# Mutating a nanobody against a DUF370 domain-containing protein

The target, a DUF370 domain-containing protein from Bacillota: MYVHLGNNYIISFSDIIAILNIEPPISHDLKDVIDMARIERCLVSISEKGKEKSLVICNDKLYLSPISSNTLFKRAANR

The starting nanobody, numbered sequentially rather than by an antibody scheme: EVQLVESGGGVVQPGGSLRLSCVASRITGRLLLMAWYRQTPGNQRDWLATIFSGGSTFYADSVKGRFTVSRDNAKNTVYLQMNSLRPEDTALYYCRDFIRNYWGQGTLVTVSS

The two are predicted to dock like this:
């Protein structure tokens, strides 16, 4: 089963560890995770800076998606 | 570079409990996202649990309700409390720094009567 993360990014649901809301206000800890993932080059930004709504944690990569965490959960639950 | 050392593995009877530890050293910065995996011979490493620096936790369905991940940020240590152990939990258990992609050497857990 696959999940569409926006802008033609599609991943297997089985690779998803967590889907987190990053709409403001964002916790200090989540901001640090995103900053470090960018530095370590394991972060995939799907949309323009400032339009991200969710952080999707997968086995090999982290994704910043313009689709809300609630919407992504609904997509995963409906399959 | 980060060095992760797991400990606490051993032999336990079915239904028993073990607590694994993962101590991180040589760290530049904080441990942000830490995970536990396990591996049986001839198989890929299986993800079990993940913990954020802020304490939020996530578990694979196979271990929910039996395993608990926790951390002590002051000691740069992550724990895996394993309860109600079953023979199929027998494996080599690994700690991973998810962002930096470093792995420990593993600690062996054997569950047998």
């Amino acid at each position: 089963m696959y999940v569409h993360l926006g802008n033609n990014y599609i991943i297997s649901f089985s690779d998803i560890i967590a889907i987190l809301n990053i709409e403001p206000p964002i916790s200090h800890d989540l901001k640090d995770v995103i900053d470090m993932a960018r530095i370590e080059r394991c972060l995939v930004s799907i949309s323009e800076k400032g339009k991200e709504k969710s952080l999707v944690i997968c086995n090999d990569k982290l994704y910043l998606s313009p689709i809300s965490s609630n919407t992504l959960f609904k997509r995963a639950a409906n399959r | 570079e980060v060095q992760l050392v797991e400990s606490g593995g051993g032999v336990v009877q079915p239904g028993g409990s073990l607590r694994l530890s993962c101590v991180a050293s040589r760290i530049t910065g904080r441990l942000l996202l830490m995970a536990w995996y396990r591996q049986t011979p001839g198989n890929q490493r299986d993800w079990l649990a993940t913990i954020f620096s802020g304490g939020s936790t996530f578990y694979a369905d196979s271990v929910k309700g039996r395993f608990t991940v926790s951390r002590d940020n002051a000691k740069n240590t992550v724990y895996l409390q394993m309860n109600s152990l079953r023979p199929e939990d027998t494996a080599l258990y690994y700690c991973r720094d998810f962002i930096r992609n470093y792995w420990g050497q593993g600690t062996l857990v054997t569950v047998s009567s």

All structures and outcomes here are computed predictions, and none was tested experimentally.

## Threonine 50 to tyrosine

The starting nanobody served as the template. Its Thr50, in the CDR2 loop, only grazed target Ile17. Tyrosine here was a predicted loser for binding, and the template was kept. The mutant could not be placed reliably, perhaps because the ring lacked room.

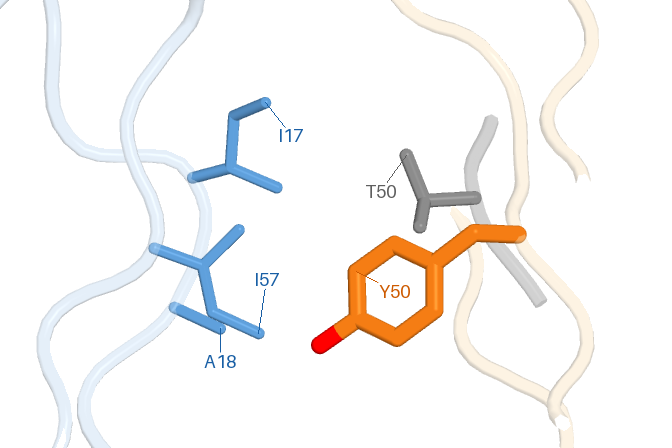
Threonine 50 to tyrosine near target Ile17, Ala18 and Ile57, with the old side chain gray, the new one orange and target residues blue. Throughout, dashed lines are the polar contacts of just the one model drawn; some don't hold up in repeat predictions, and the text doesn't count them.

## Arginine 96 to glutamine

In CDR3, Arg96 hydrogen-bonded to the backbone of target Asn59. The binding prediction for glutamine was essentially no change, so arginine stayed. Gln96 made no lasting target contact, suggesting that the bond was dispensable.

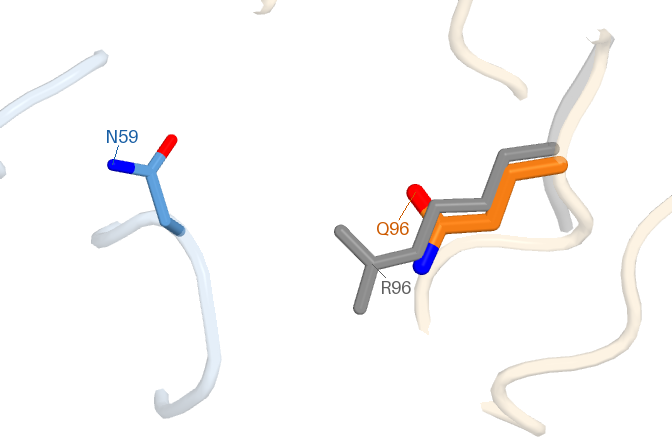
Arginine 96 to glutamine beside target Asn59.

## Arginine 96 to methionine

Bearing methionine in place of the same hydrogen-bonding arginine, the binder was predicted to bind less strongly, and the mutation was dropped. Its pose was uncertain. Since glutamine was tolerated, the position may favor polarity more than any particular bond.

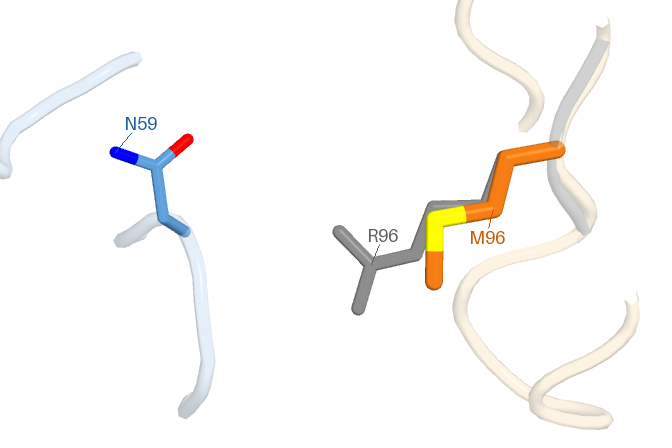
Arginine 96 to methionine near target Asn59, with the mutant laid onto the template's pose.

## Leucine 32 to isoleucine

Leu32, in CDR1, lay against Asp32, Val33 and Met36 of a target helix. The computed outcome of isoleucine was a loss of binding, so leucine remained. No dependable pose emerged; branching nearer the backbone may have spoiled the fit.

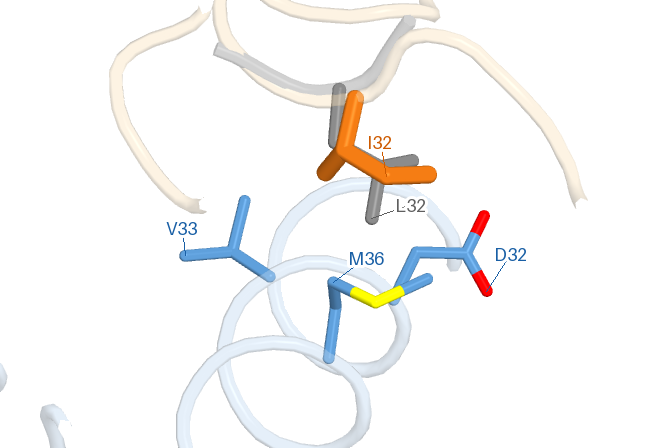
Leucine 32 to isoleucine beside target Asp32, Val33 and Met36.

## Isoleucine 99 to tyrosine

Ile99, in CDR3, nestled against the target's helical Met36, Ala37 and Glu40 and its strand residue Leu62. Tyrosine's expected effect on affinity was detrimental, and it was discarded. The mutant had no clear placement, possibly because the ring fitted poorly between helix and strand.

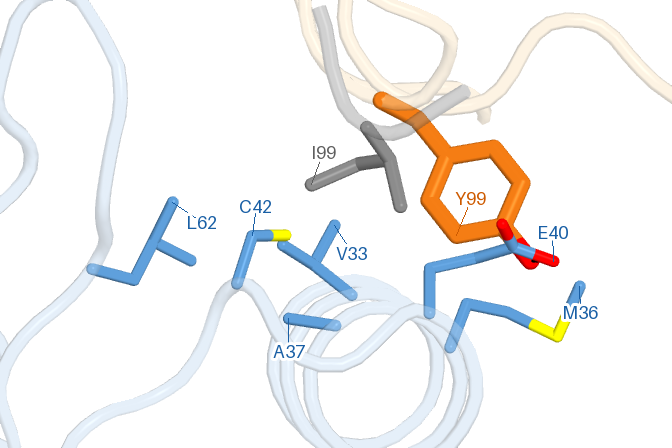
Isoleucine 99 to tyrosine among target Met36, Ala37, Glu40 and Leu62.

## Phenylalanine 58 to valine

Phe58, in CDR2, covered the target's strand residues Ala18 and Leu20. Valine ranked as a loser for predicted binding and was set aside. The pose was unreliable; valine was probably too short to cover this nonpolar patch.

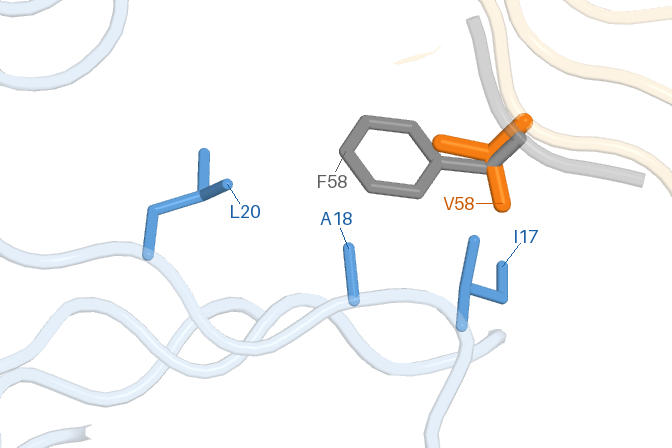
Phenylalanine 58 to valine near target Ala18 and Leu20.

## Isoleucine 99 to methionine

Methionine next replaced Ile99 against target Met36, Ala37, Glu40 and Leu62. The prediction was a loss of binding, leaving the template unchanged. Met99 met target Val33, Met36 and Ala37 but left Glu40 and Leu62, while binder Arg30 lost its salt bridge to target Asp29. A flexible chain may have filled the site less snugly.

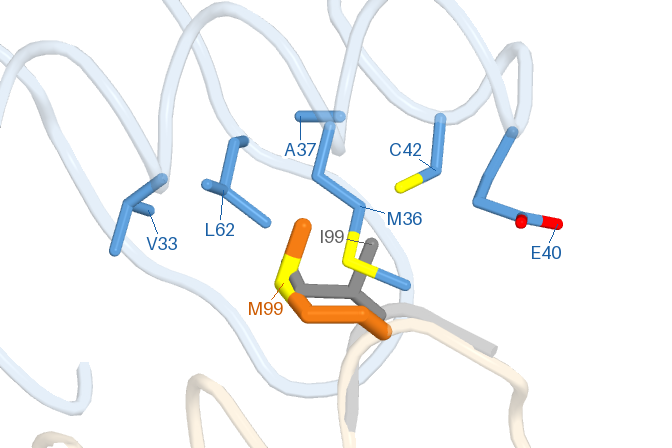
Isoleucine 99 to methionine near target Val33, Met36, Ala37 and Leu62.

## Arginine 30 to asparagine

Arg30, in CDR1, formed salt bridges with target Asp29 and Asp32. With asparagine, the binder's modelled binding strength was about the same, and arginine was retained. Asn30 had no persistent target contact. Salt bridges compete with water, which may explain their small worth here.

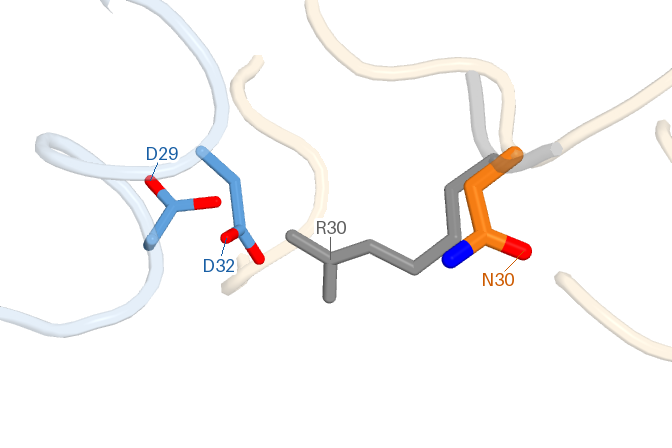
Arginine 30 to asparagine near target Asp29 and Asp32.

## Serine 53 to valine

Ser53, in CDR2, hydrogen-bonded to target Asp29. The outcome of valine was a predicted gain in binding, and this mutant became the template. Val53 rested against Asp29, binder Gly54 lost its backbone hydrogen bond to that residue, and binder Ile99 exchanged target Leu62 for Val33. Compact packing apparently outweighed the hydrogen bonds.

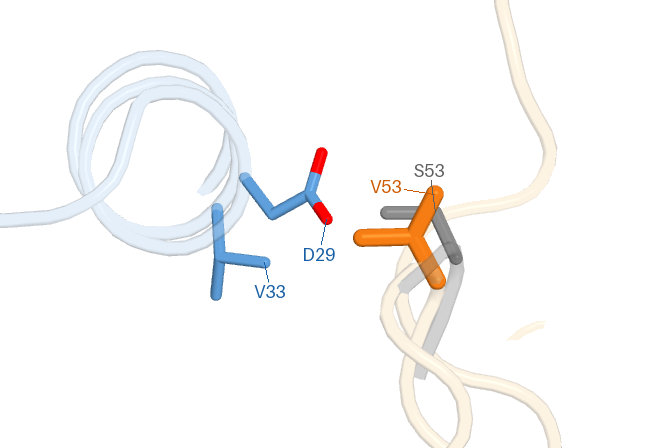
Serine 53 to valine beside target Asp29 and Val33.

## Arginine 30 to glycine

In the Val53 template, Arg30 still paired with target Asp29 and Asp32. Glycine's computed effect on affinity was unfavorable, so it was not kept. Gly30 held no stable contact, and binder Ile99 shifted from target Val33 back to Leu62. Asparagine had shed the same salt bridges harmlessly in the earlier template, so a looser loop was a plausible cause.

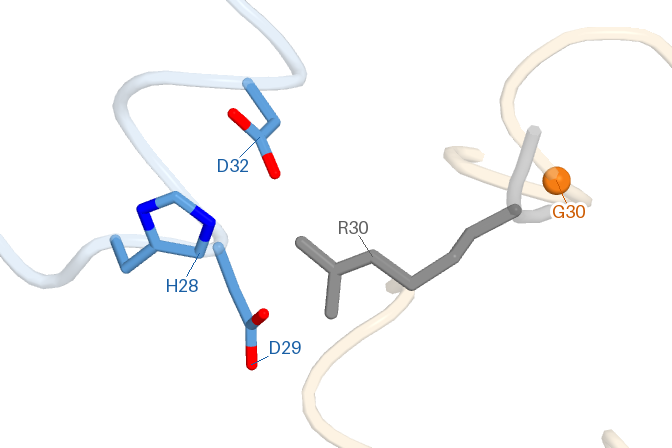
Arginine 30 to glycine near target His28, Asp29 and Asp32.

## Isoleucine 99 to tryptophan

Ile99 now touched target Val33, Met36, Ala37 and Glu40. Tryptophan was a heavy loser for predicted binding and was abandoned. No credible pose was found. Together with tyrosine and methionine, this suggested a site suited to a compact, branched side chain.

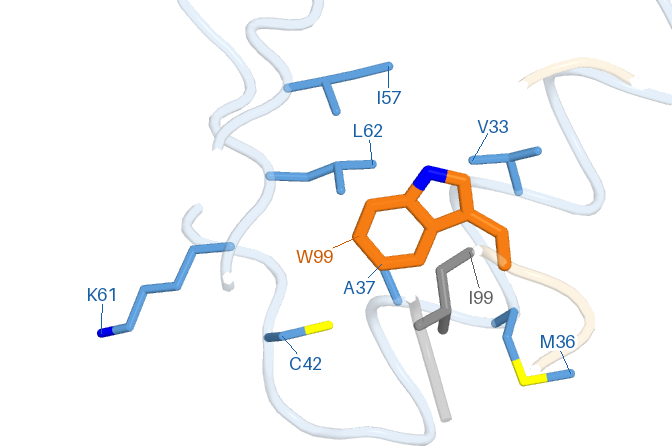
Isoleucine 99 to tryptophan among target Val33, Met36, Ala37 and Leu62.

## Glycine 54 to arginine

Gly54, in CDR2, just brushed target Asp29. The binding prediction for arginine was a large loss, and glycine stayed. Despite the acidic residue nearby, the mutant found no convincing pose. The loop may have needed glycine's small size or unusual backbone angles.

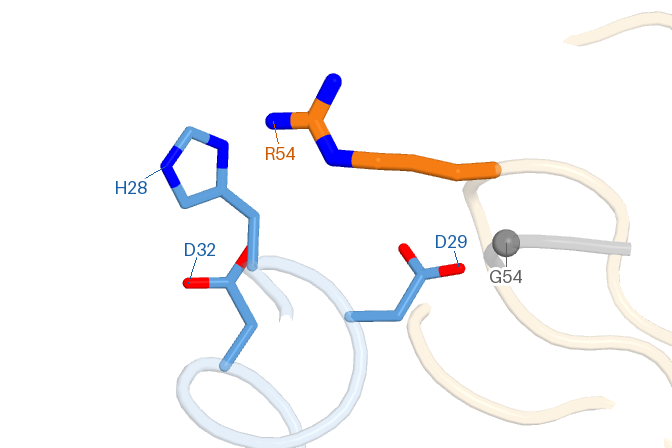
Glycine 54 to arginine near target His28, Asp29 and Asp32.

## Phenylalanine 58 to leucine

Carrying leucine instead of the ring over target Ala18 and Leu20, the binder was expected to bind far less strongly, so Phe58 remained. Leu58 scarcely reached Ala18 and missed Leu20. Binder Gly54 regained its bond to target Asp29, while binder Ile99 left target Val33. Nonpolar character without the ring's breadth seemed insufficient.

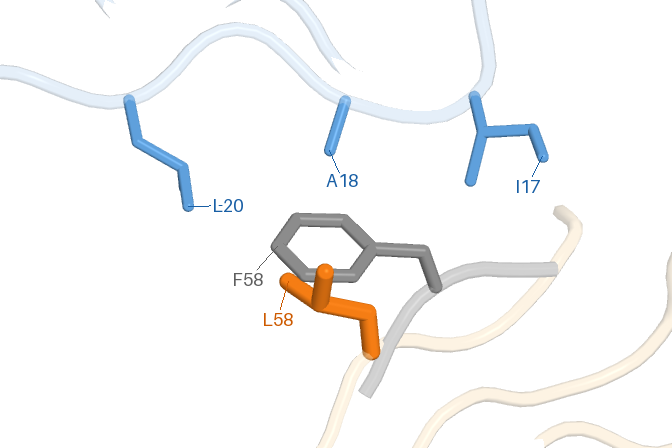
Phenylalanine 58 to leucine near target Ala18 and Leu20.

## Phenylalanine 52 to leucine

Phe52, in CDR2, pressed against target Leu20, Val33 and Ile57. The modelled outcome of leucine was a gain in binding, and it joined Val53 in the template. Leu52 touched Leu20 and Ile57 only lightly, so the contacts did not explain the gain. Relief of crowding was one possibility.

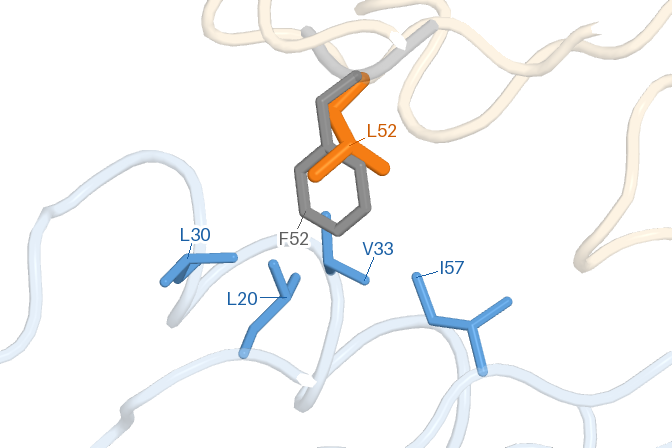
Phenylalanine 52 to leucine among target Leu20, Leu30, Val33 and Ile57.

## Phenylalanine 98 to isoleucine

Phe98, in CDR3, leaned on target Ile17, Ile57, Cys58, Asn59 and Leu62. Isoleucine's predicted effect on affinity was beneficial, and it too entered the template. Ile98 merely skimmed these residues and no longer reached Ile57, while binder Ile99 lost contact with target Cys42. However, the binder's framework Tyr37 gained a hydrogen bond to target Asn59, and its Thr50 settled against target Ile17. Removing the ring may have let these neighbors approach.

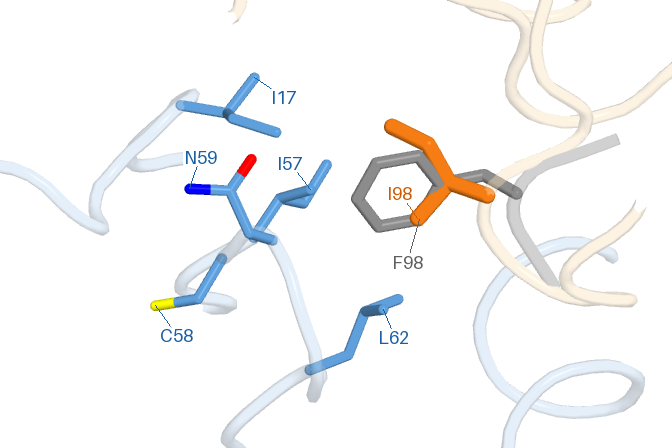
Phenylalanine 98 to isoleucine among target Ile17, Ile57, Cys58, Asn59 and Leu62.

## Valine 53 to tyrosine

Val53 sat against target Asp29. Tyrosine came out a loser for computed binding, so valine was kept. Tyr53 hardly met Asp29. Binder Leu52 and the Gly54 backbone gained contact with that aspartate, but binder Arg30 lost its salt bridge to it, and binder Arg100 left target Glu40. The bulky ring may have shifted the loops.

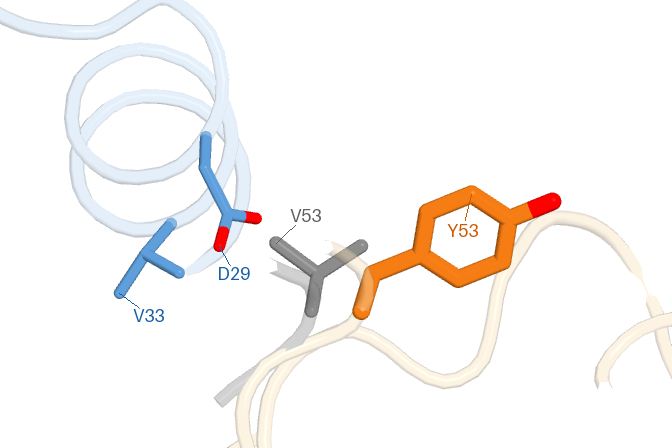
Valine 53 to tyrosine beside target Asp29 and Val33.

## Leucine 52 to histidine

Leu52 lightly touched target Leu20, Leu30 and Ile57. The prediction for histidine was a steep loss of binding, and leucine stayed. His52 lay against target Asp29 instead, while binder Leu33 and Arg100 lost target Leu62 and Glu40, respectively. A polar ring probably suited this oily site poorly.

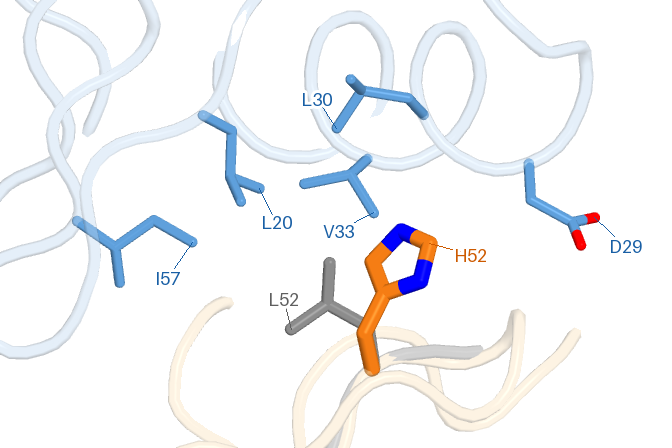
Leucine 52 to histidine near target Leu20, Asp29, Leu30 and Ile57.

## Phenylalanine 58 to lysine

Phe58 still spanned target Ala18 and Leu20. With lysine there, the binder was predicted to bind much less strongly, and the template stood. Lys58 kept Ala18 but not Leu20, and binder Arg100 parted from target Glu40. Like valine and leucine, lysine probably could not cover the patch, and it also brought a charge to a nonpolar surface.

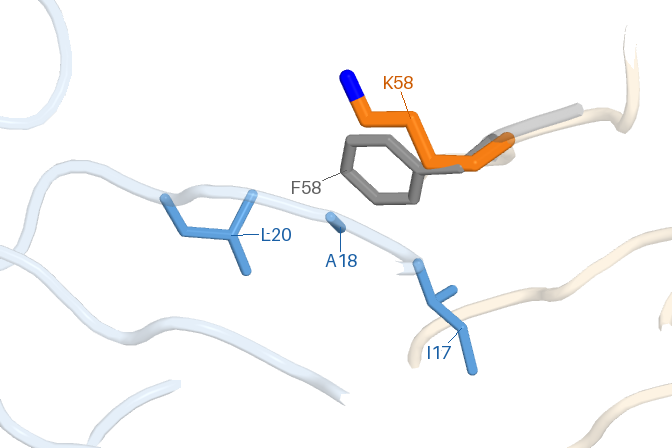
Phenylalanine 58 to lysine near target Ala18 and Leu20.

## What the target wants from a binder

The best design combined serine 53 to valine, phenylalanine 52 to leucine and phenylalanine 98 to isoleucine. Its predicted binding was far better than the starting nanobody's, with a confidently modelled interface.

Its sequence: EVQLVESGGGVVQPGGSLRLSCVASRITGRLLLMAWYRQTPGNQRDWLATILVGGSTFYADSVKGRFTVSRDNAKNTVYLQMNSLRPEDTALYYCRDIIRNYWGQGTLVTVSS

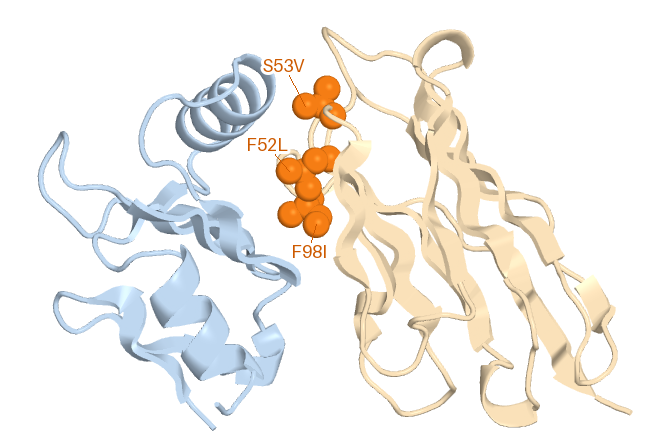
The final complex, with the target pale blue, the binder pale orange and the side chains that differ from the start as orange spheres.

The predictions favored nonpolar side chains of the right shape. Against the target's helix, these were binder Leu32 on Asp32, Val33 and Met36, compact Val53 on Asp29, and branched Ile99 on the stretch from Val33 to Glu40. Against the target's strands, binder Phe58 needed its ring to cover Ala18 and Leu20, whereas positions 52 and 98 did better with leucine and isoleucine than with phenylalanine. Binder Leu33, Trp47 and Thr50 completed the strand packing, and Tyr37 bonded to target Asn59.

The polar contacts of binder Arg30 and Arg96 appeared individually dispensable when another polar residue took their place. The predictions disfavored glycine at binder position 30, methionine at 96 or 99, isoleucine at 32, large rings at 50, 53 or 99, histidine at 52, arginine in place of Gly54, and every tested replacement of Phe58.